# Nanobody edits at a helical site on EcoKI subunit R

Target, type I restriction enzyme EcoKI subunit R from Clostridium (possibly a single domain): MFSDIISVISERDKYLASLIESIDKMLLVDSFTVILKSRAIGERVVKNIILIEGITGTDEMNQKDKINLLERQDFFRDDVYRSFHTLRVFGNRAIHDELEGVFETSLMVCRVLYRVLSWYVIVYVCCDFVPSSYIEPDIIGRIAESEKRVSDAVNLVLGKAYV

Starting nanobody, numbered sequentially: EVQLLESGGGLVQPGGSLRLSCAASGRTSRLLFMGWFRQAPGKGREFVATIYIDVGETYYGDSVKGRFTISRDNSKNTAYLQMNSLRAEDTAVYYCAAQNDDDDDPEDPSSYPYWGQGTQVTVSS

In silico complex, binder last:
Amino acid sequence: MFSDIISVISERDKYLASLIESIDKMLLVDSFTVILKSRAIGERVVKNIILIEGITGTDEMNQKDKINLLERQDFFRDDVYRSFHTLRVFGNRAIHDELEGVFETSLMVCRVLYRVLSWYVIVYVCCDFVPSSYIEPDIIGRIAESEKRVSDAVNLVLGKAYV
Amino acid sequence: EVQLLESGGGLVQPGGSLRLSCAASGRTSRLLFMGWFRQAPGKGREFVATIYIDVGETYYGDSVKGRFTISRDNSKNTAYLQMNSLRAEDTAVYYCAAQNDDDDDPEDPSSYPYWGQGTQVTVSS
Repeated sequence: MFSDIISVISERDKYLASLIESIDKMLLVDSFTVILKSRAIGERVVKNIILIEGITGTDEMNQKDKINLLERQDFFRDDVYRSFHTLRVFGNRAIHDELEGVFETSLMVCRVLYRVLSWYVIVYVCCDFVPSSYIEPDIIGRIAESEKRVSDAVNLVLGKAYV
Repeated sequence: EVQLLESGGGLVQPGGSLRLSCAASGRTSRLLFMGWFRQAPGKGREFVATIYIDVGETYYGDSVKGRFTISRDNSKNTAYLQMNSLRAEDTAVYYCAAQNDDDDDPEDPSSYPYWGQGTQVTVSS
């Protein structure tokens, strides 16, 4: 989902890259954690922008106030502004157990996260970055790969037992 | 500054349908939620429905769930409320509301700084 973004970010912010990488690993395992980590990624990106832009006096601000401050100073495209709030809002709802359709929500949150990260990379990390069209995760292929790994493990155990 | 203009209210028989429209103008690009509240005579404002603009997620009050559908035409900055299977208790002034700075609960009218003038819906035989 994010391999192009991870490769570019990892040279500048290994912690942020590790957060993004974990989203892909958790998608079929823990959709709730995907939503929470997506909020954490949004918080890290905003913190990085504030540092890069030399904005001071933000230590006591919550994420909502930081996003709105950056918007008032014209740092955001309209869809990016909305997207940072989407990551915050659905992360908050996940914390309070207020979500319906957690898996479907996690897929939507991943689309929003890719939009935010693509913008962040272009503006702050690598202006030559060309985002691909967002590629939805191949859920059917991942299920088939998981089933193959289990089958391969069973065959290995059975093979050892007959040798 | 955002201005909201409702239309489509009127008189309808029980079991009938109406479609309300809310056109937003002004600085609409920053709006996060756009929705509908209603106020019956002698009562407070009741949450009806709202839509989260970025992704189109919809929320409904319990009294209208399954009968009302909120939608949005992004190209026109217009929200629609399709009201089906109308009942006498749906009689109210319907207000469009919008917000650009989410304050936690999209079902709470105090979270909405922008309001339309209201349109009357009357369900009577």

The target site was mostly helical, with basic residues (Lys64, Arg82, Arg88, Arg93, Arg115), acidic ones (Glu71, Asp78, Asp79) and a stretch including Tyr81, His85, Thr86, Val89 and Phe90. All structures and outcomes here are model predictions that no experiment has checked.

Each step edited the best design so far, called the parent. Edited residues belong to the binder, and the residues they contact belong to the target.

## The three binding loops

Step 1 put valine in place of both Leu31 (CDR1) and Asp54 (CDR2), and phenylalanine in place of Tyr59 (CDR2). The starting design had no reliable binding position, so their contacts were unknown. The variant underperformed in silico and was set aside. It could not be placed reliably either, leaving the result unexplained.

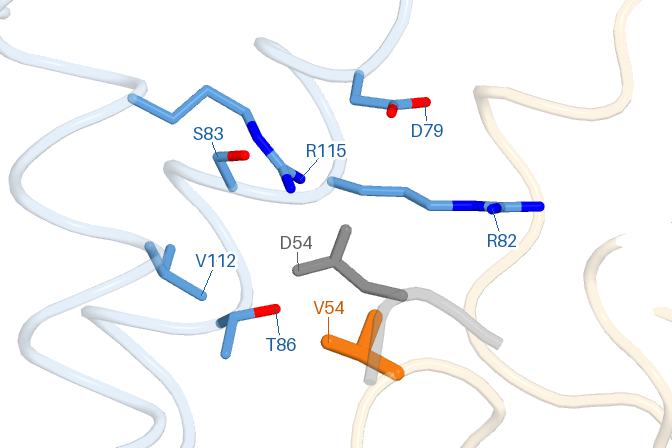
Valine (orange) in place of binder Asp54 (gray), with target residues including Arg82, Thr86 and Arg115 in blue. Throughout, dashed lines are the polar contacts of just the one model drawn; some don't hold up in repeat predictions, and the text doesn't count them.

Step 2 placed proline in place of Asp101 in CDR3, again with no known contacts. Predicted affinity was far higher, and this design became the parent. The binder now had a defined position, with Pro101 against target Tyr81 and His85. Proline probably stiffened the loop while offering those rings a nonpolar surface instead of a charge.

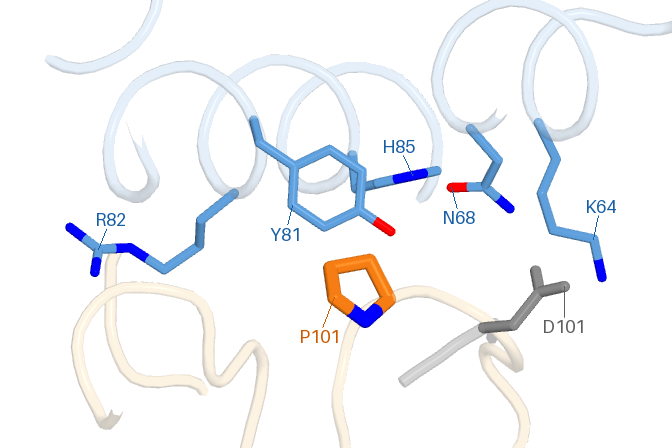
Proline in place of Asp101, with target Tyr81, Arg82 and His85.

## CDR1, CDR2 and the charged surface

Step 3 tested lysine in place of Arg27 (CDR1), which lay against target Asp78 in a salt bridge. The edit was predicted to be deleterious and was dropped. Lys27 only grazed Asp78, and binder Asp102 lost a hydrogen bond to Tyr81, although binder Ser29 gained one to Asp78. Charge alone seemed insufficient without arginine's longer reach and broad guanidinium group.

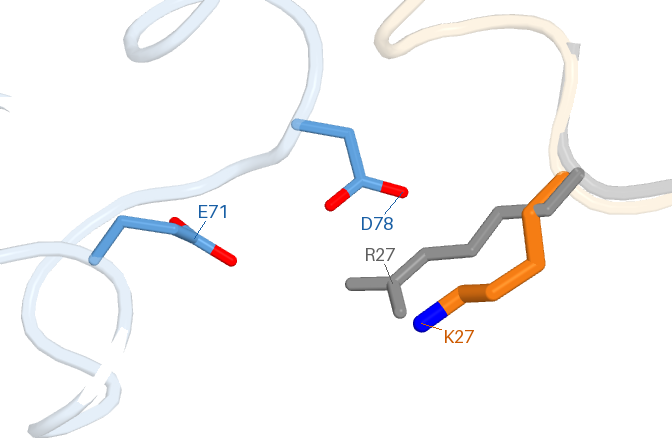
Lysine in place of Arg27, with target Glu71 and Asp78.

Step 4 combined serine in place of Asp54 with isoleucine in place of Tyr59. Asp54 had formed salt bridges with target Arg82 and Arg115, hydrogen-bonded to Thr86 and touched Val112, while Tyr59 had rested on Arg93 and hydrogen-bonded to it. The modelled interface deteriorated, so the parent stayed. Ser54 touched only Thr86, Ile59 hardly reached Arg93, and CDR1 contacts shifted. The lost salt bridges were a plausible cause, but either edit could have contributed.

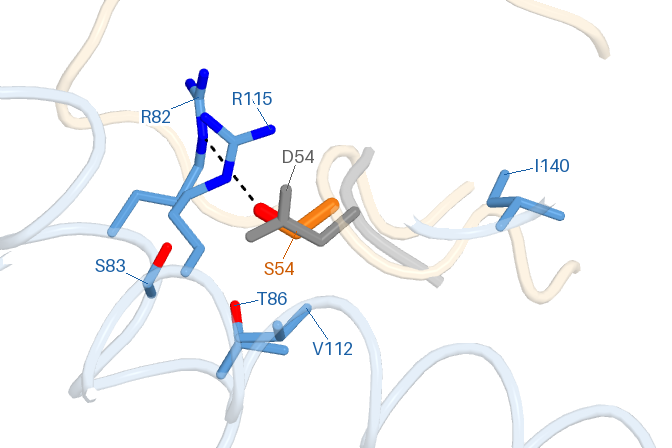
Serine in place of Asp54, with target Arg82, Thr86 and Arg115.

Step 5 introduced aspartate in place of Leu32 (CDR1), which sat against target Thr86. This was predicted to weaken binding greatly and was discarded. The binder no longer had a reliable position, perhaps because a charged group is costly to bury where leucine had fitted.

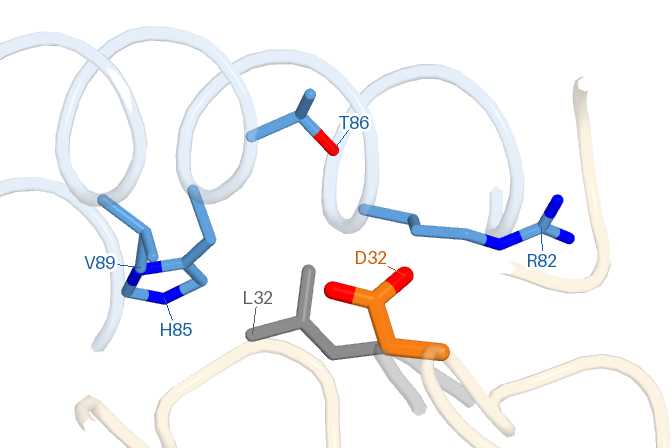
Aspartate in place of Leu32, with target His85, Thr86 and Val89.

Step 6 used glycine in place of Asp54 and leucine in place of Tyr59, the partners of target Arg82 and Arg115 and of Arg93, respectively. The design underperformed badly in silico and was not kept. Gly54 made no lasting contact, Leu59 scarcely met Arg93, and binder Arg27 and Leu32 lost their contacts. New backbone hydrogen bonds from CDR1 to Arg82 apparently could not compensate.

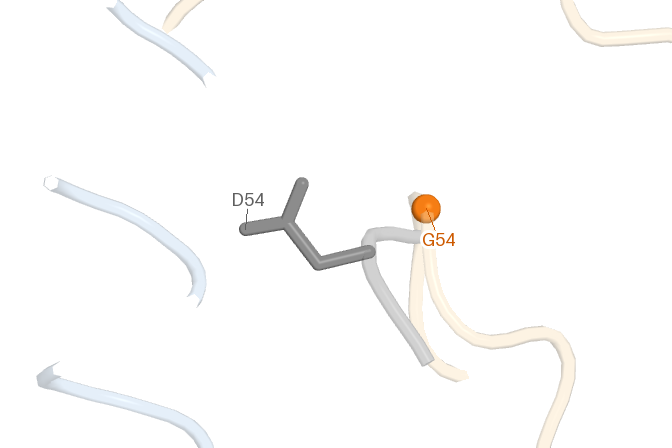
Glycine in place of Asp54, with the old binder laid onto the new pose and no target residue close enough to draw.

Step 7 brought leucine in place of Arg30, asparagine in place of Asp54 and glutamate in place of Tyr59. Arg30 had touched target Asp78 and Tyr81 and paired with Glu71, while the other two held the target arginines. Predicted affinity was far lower, and the parent was retained. No dependable complex emerged. Removing complementary charges from two loops probably hurt, though the edits could not be separated.

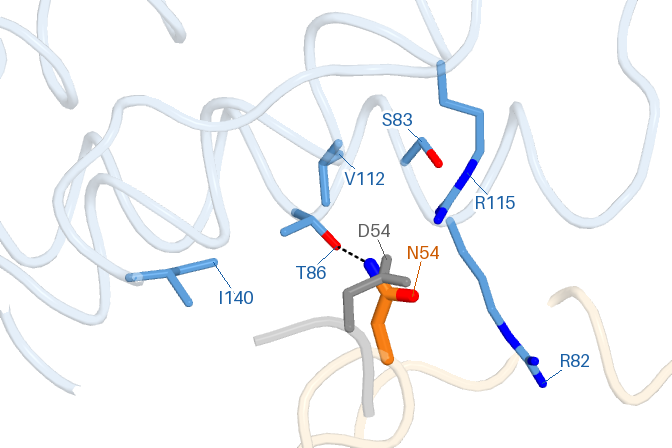
Asparagine in place of Asp54, with target Arg82, Thr86 and Arg115.

## The Val89–Phe90 patch and the Arg82 region

Step 8 set isoleucine in place of Tyr52 and tryptophan in place of Ile53, both in CDR2. Tyr52 had covered target Val89 and Phe90, whereas Ile53 had no persistent contact. The pair was predicted to be strongly deleterious and was abandoned. The binder could not be positioned with confidence, which might reflect the lost aromatic ring, tryptophan's bulk or both.

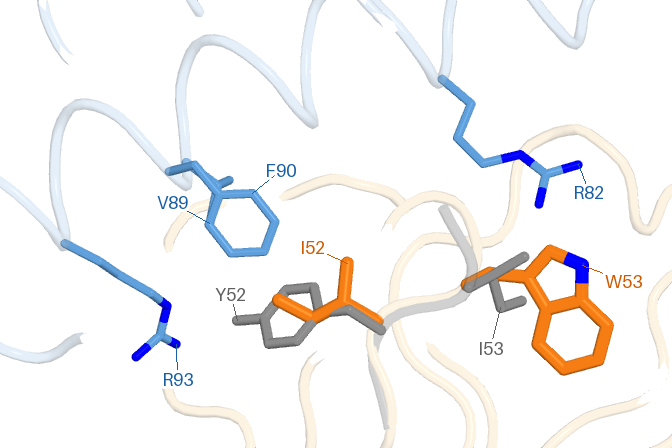
Isoleucine and tryptophan in place of Tyr52 and Ile53, with target Val89, Phe90 and Arg93.

Step 9 paired glycine in place of Ser29 with isoleucine in place of Leu31. Ser29 had touched target Asp78 and made a backbone hydrogen bond to Arg82, which Leu31 only brushed. The modelled interface improved, and both edits were carried forward. Gly29 kept the backbone bond but left Asp78, Ile31 still only brushed Arg82, and binder Asp102 lost its bond to Tyr81. These contacts did not explain the gain.

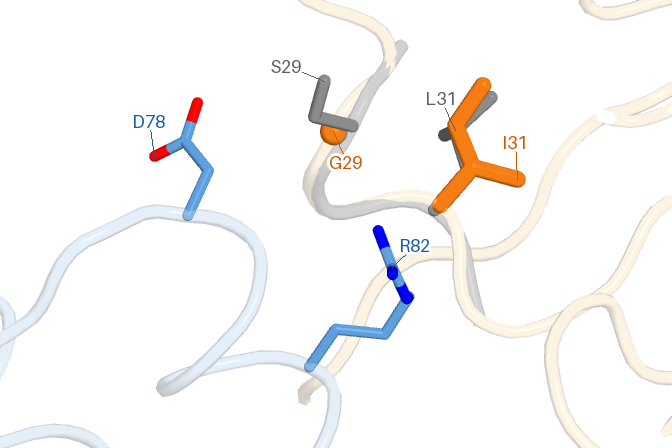
Glycine and isoleucine in place of Ser29 and Leu31, with target Asp78 and Arg82.

Step 10 involved glutamine in place of Gly29, tyrosine in place of Asp54 and glutamate in place of Pro101. Gly29 had bonded to target Arg82, Asp54 had bridged Arg82 and Arg115, and Pro101 had lain on Tyr81 and His85. The combination was predicted to weaken binding severely and was dropped. No binding position was well supported. Losing the acid at 54 and restoring one at 101 were both plausible causes.

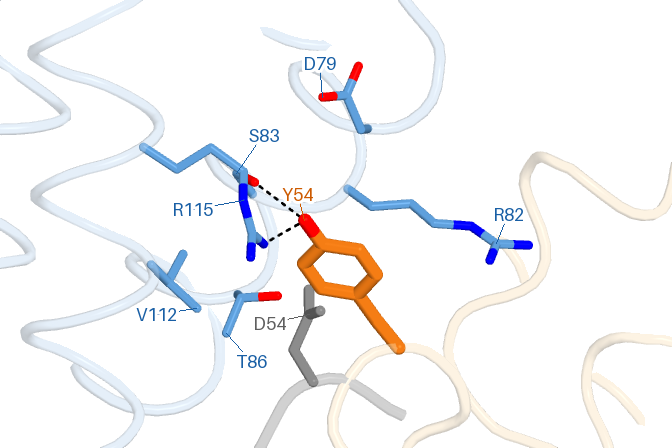
Tyrosine in place of Asp54, with target Arg82, Val112 and Arg115.

Step 11 put serine in place of Gly29, whose backbone bonded to target Arg82, and asparagine in place of Tyr52, which covered Val89 and Phe90. The variant fell far below the parent in silico and was set aside. Ser29 touched Asp78, Asn52 made only glancing contact with Thr86 and Phe90, and several CDR1 contacts disappeared. Since an earlier parent had tolerated Ser29, the missing ring was the likelier cause.

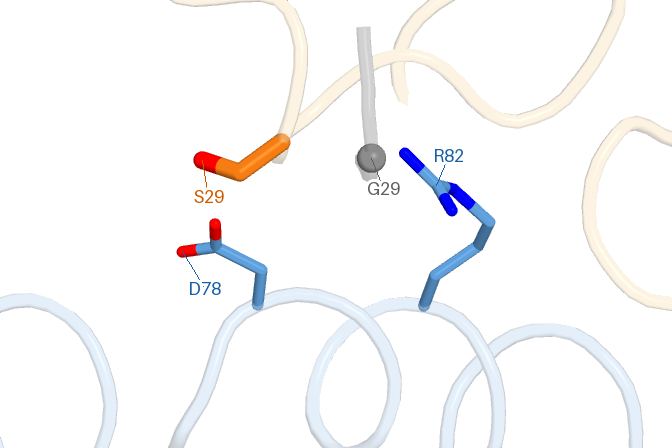
Serine in place of Gly29, with target Asp78 and Arg82.

## CDR3 and the Lys64–Asn68 edge

Step 12 tried serine in place of Gln99, which had no consistent target contact. The edit was predicted to be beneficial and joined the parent. Ser99 made no such contact either, but binder Asp102 now met Asn68 and His85, and binder Asp104 left Val89 and formed a salt bridge with Lys64. The smaller side chain may have let CDR3 settle differently.

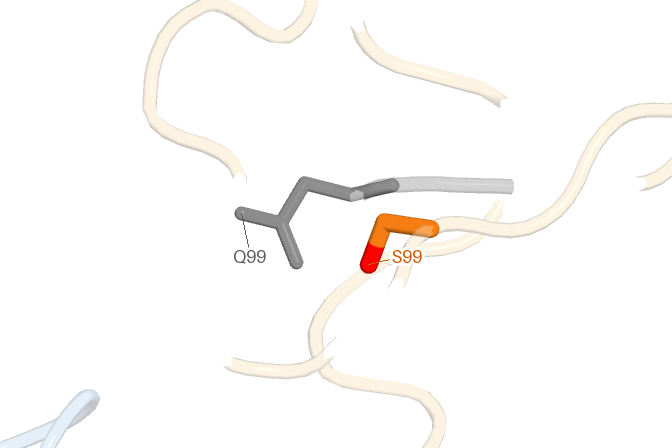
Serine in place of Gln99, with no target residue close enough to draw.

## CDR2 and the target arginines

Step 13 combined asparagine in place of Gly29, histidine in place of Tyr52 and arginine in place of Tyr59. The old residues had contacted target Arg82, the Val89–Phe90 patch and Arg93, respectively. The modelled interface deteriorated sharply, and the parent stayed. Asn29 kept the backbone bond and touched Asp78, His52 traded Val89 for Thr86, and Arg59 came close to the similarly charged Arg93. Repulsion and poorer coverage of the patch may both have contributed.

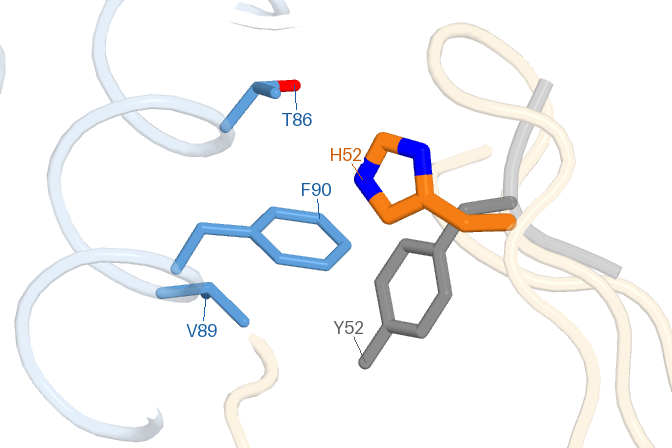
Histidine in place of Tyr52, with target Thr86, Val89 and Phe90.

Step 14 examined glutamate in place of Asp54, which bridged target Arg82 and Arg115 and touched Val112. The edit was predicted to be neutral and was not adopted. Glu54 preserved both bridges and added hydrogen bonds to Ser83 and Thr86. Binder Ile31 gained a backbone bond to Arg82, while binder Arg27 lay less closely against Asp78. The charge seemed to matter more than the extra contacts.

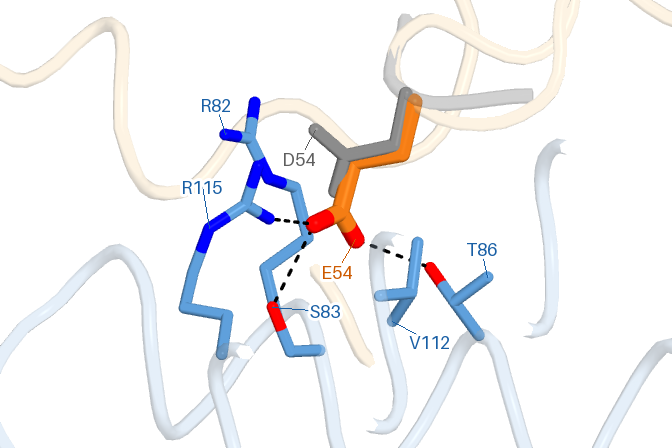
Glutamate in place of Asp54, with target Arg82, Ser83, Thr86 and Arg115.

Step 15 placed alanine in place of Gly29, glutamate in place of Asp54 and serine in place of Glu57. Gly29 had bonded to target Arg82, Asp54 had bridged Arg82 and Arg115, and Glu57 had touched Phe90 and hydrogen-bonded to Thr105. The design outperformed the parent in silico, and all three edits were kept. Ala29 retained the backbone bond and reached Asp78 and Asp79, Glu54 repeated its step 14 contacts, and Ser57 touched only Phe90. As Glu54 alone had been neutral, the gain probably came from Ala29, Ser57 or the combination.

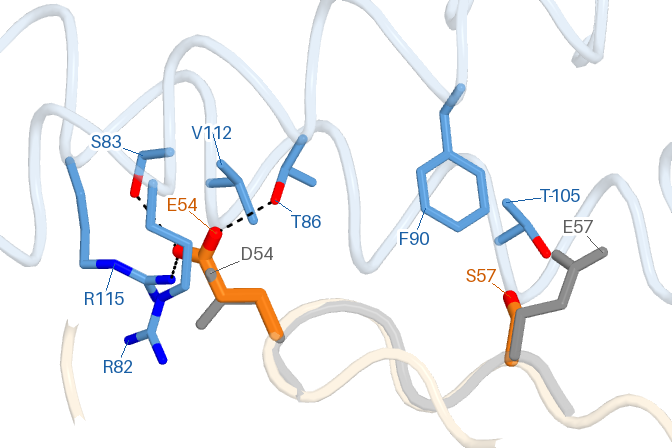
Glutamate and serine in place of Asp54 and Glu57, with target Arg82, Phe90, Thr105 and Arg115.

## What the target favors

The step 15 design was the best overall, with a confidently modelled interface and far higher predicted affinity than the start: EVQLLESGGGLVQPGGSLRLSCAASGRTARILFMGWFRQAPGKGREFVATIYIEVGSTYYGDSVKGRFTISRDNSKNTAYLQMNSLRAEDTAVYYCAASNPDDDDPEDPSSYPYWGQGTQVTVSS

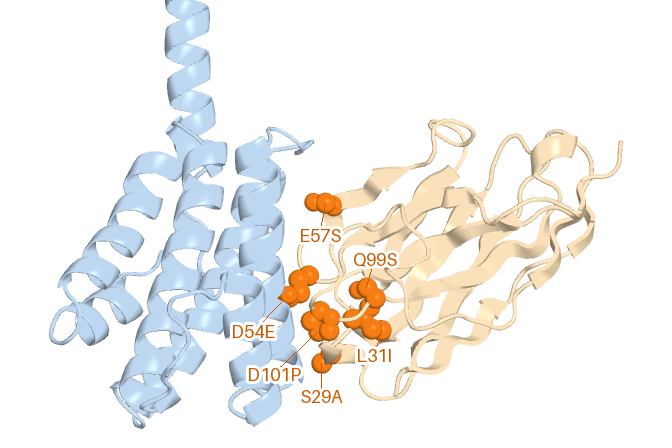
The final complex, with the target in pale blue, the binder in pale orange and side chains differing from the start as orange spheres.

The predictions favored complementary charges around a nonpolar center. Binder Arg27 and Arg30 paired with target Asp78, and Arg30 also with Glu71. An acid at binder position 54 bridged Arg82 and Arg115, and binder Asp104 met Lys64 and Arg88. Between these, the models favored binder Pro101 on Tyr81 and His85, Leu32 on Thr86, Tyr52 on Val89 and Phe90, and Tyr59 beside Arg93. Small residues suited binder positions 29, 57 and 99, although only Ser99 was tested alone.

Single edits argued against lysine at binder position 27 and aspartate at 32 or 101. Combined edits suggested, less firmly, avoiding an uncharged residue at 54, the loss of Arg30 or either tyrosine, and a positive charge facing target Arg93.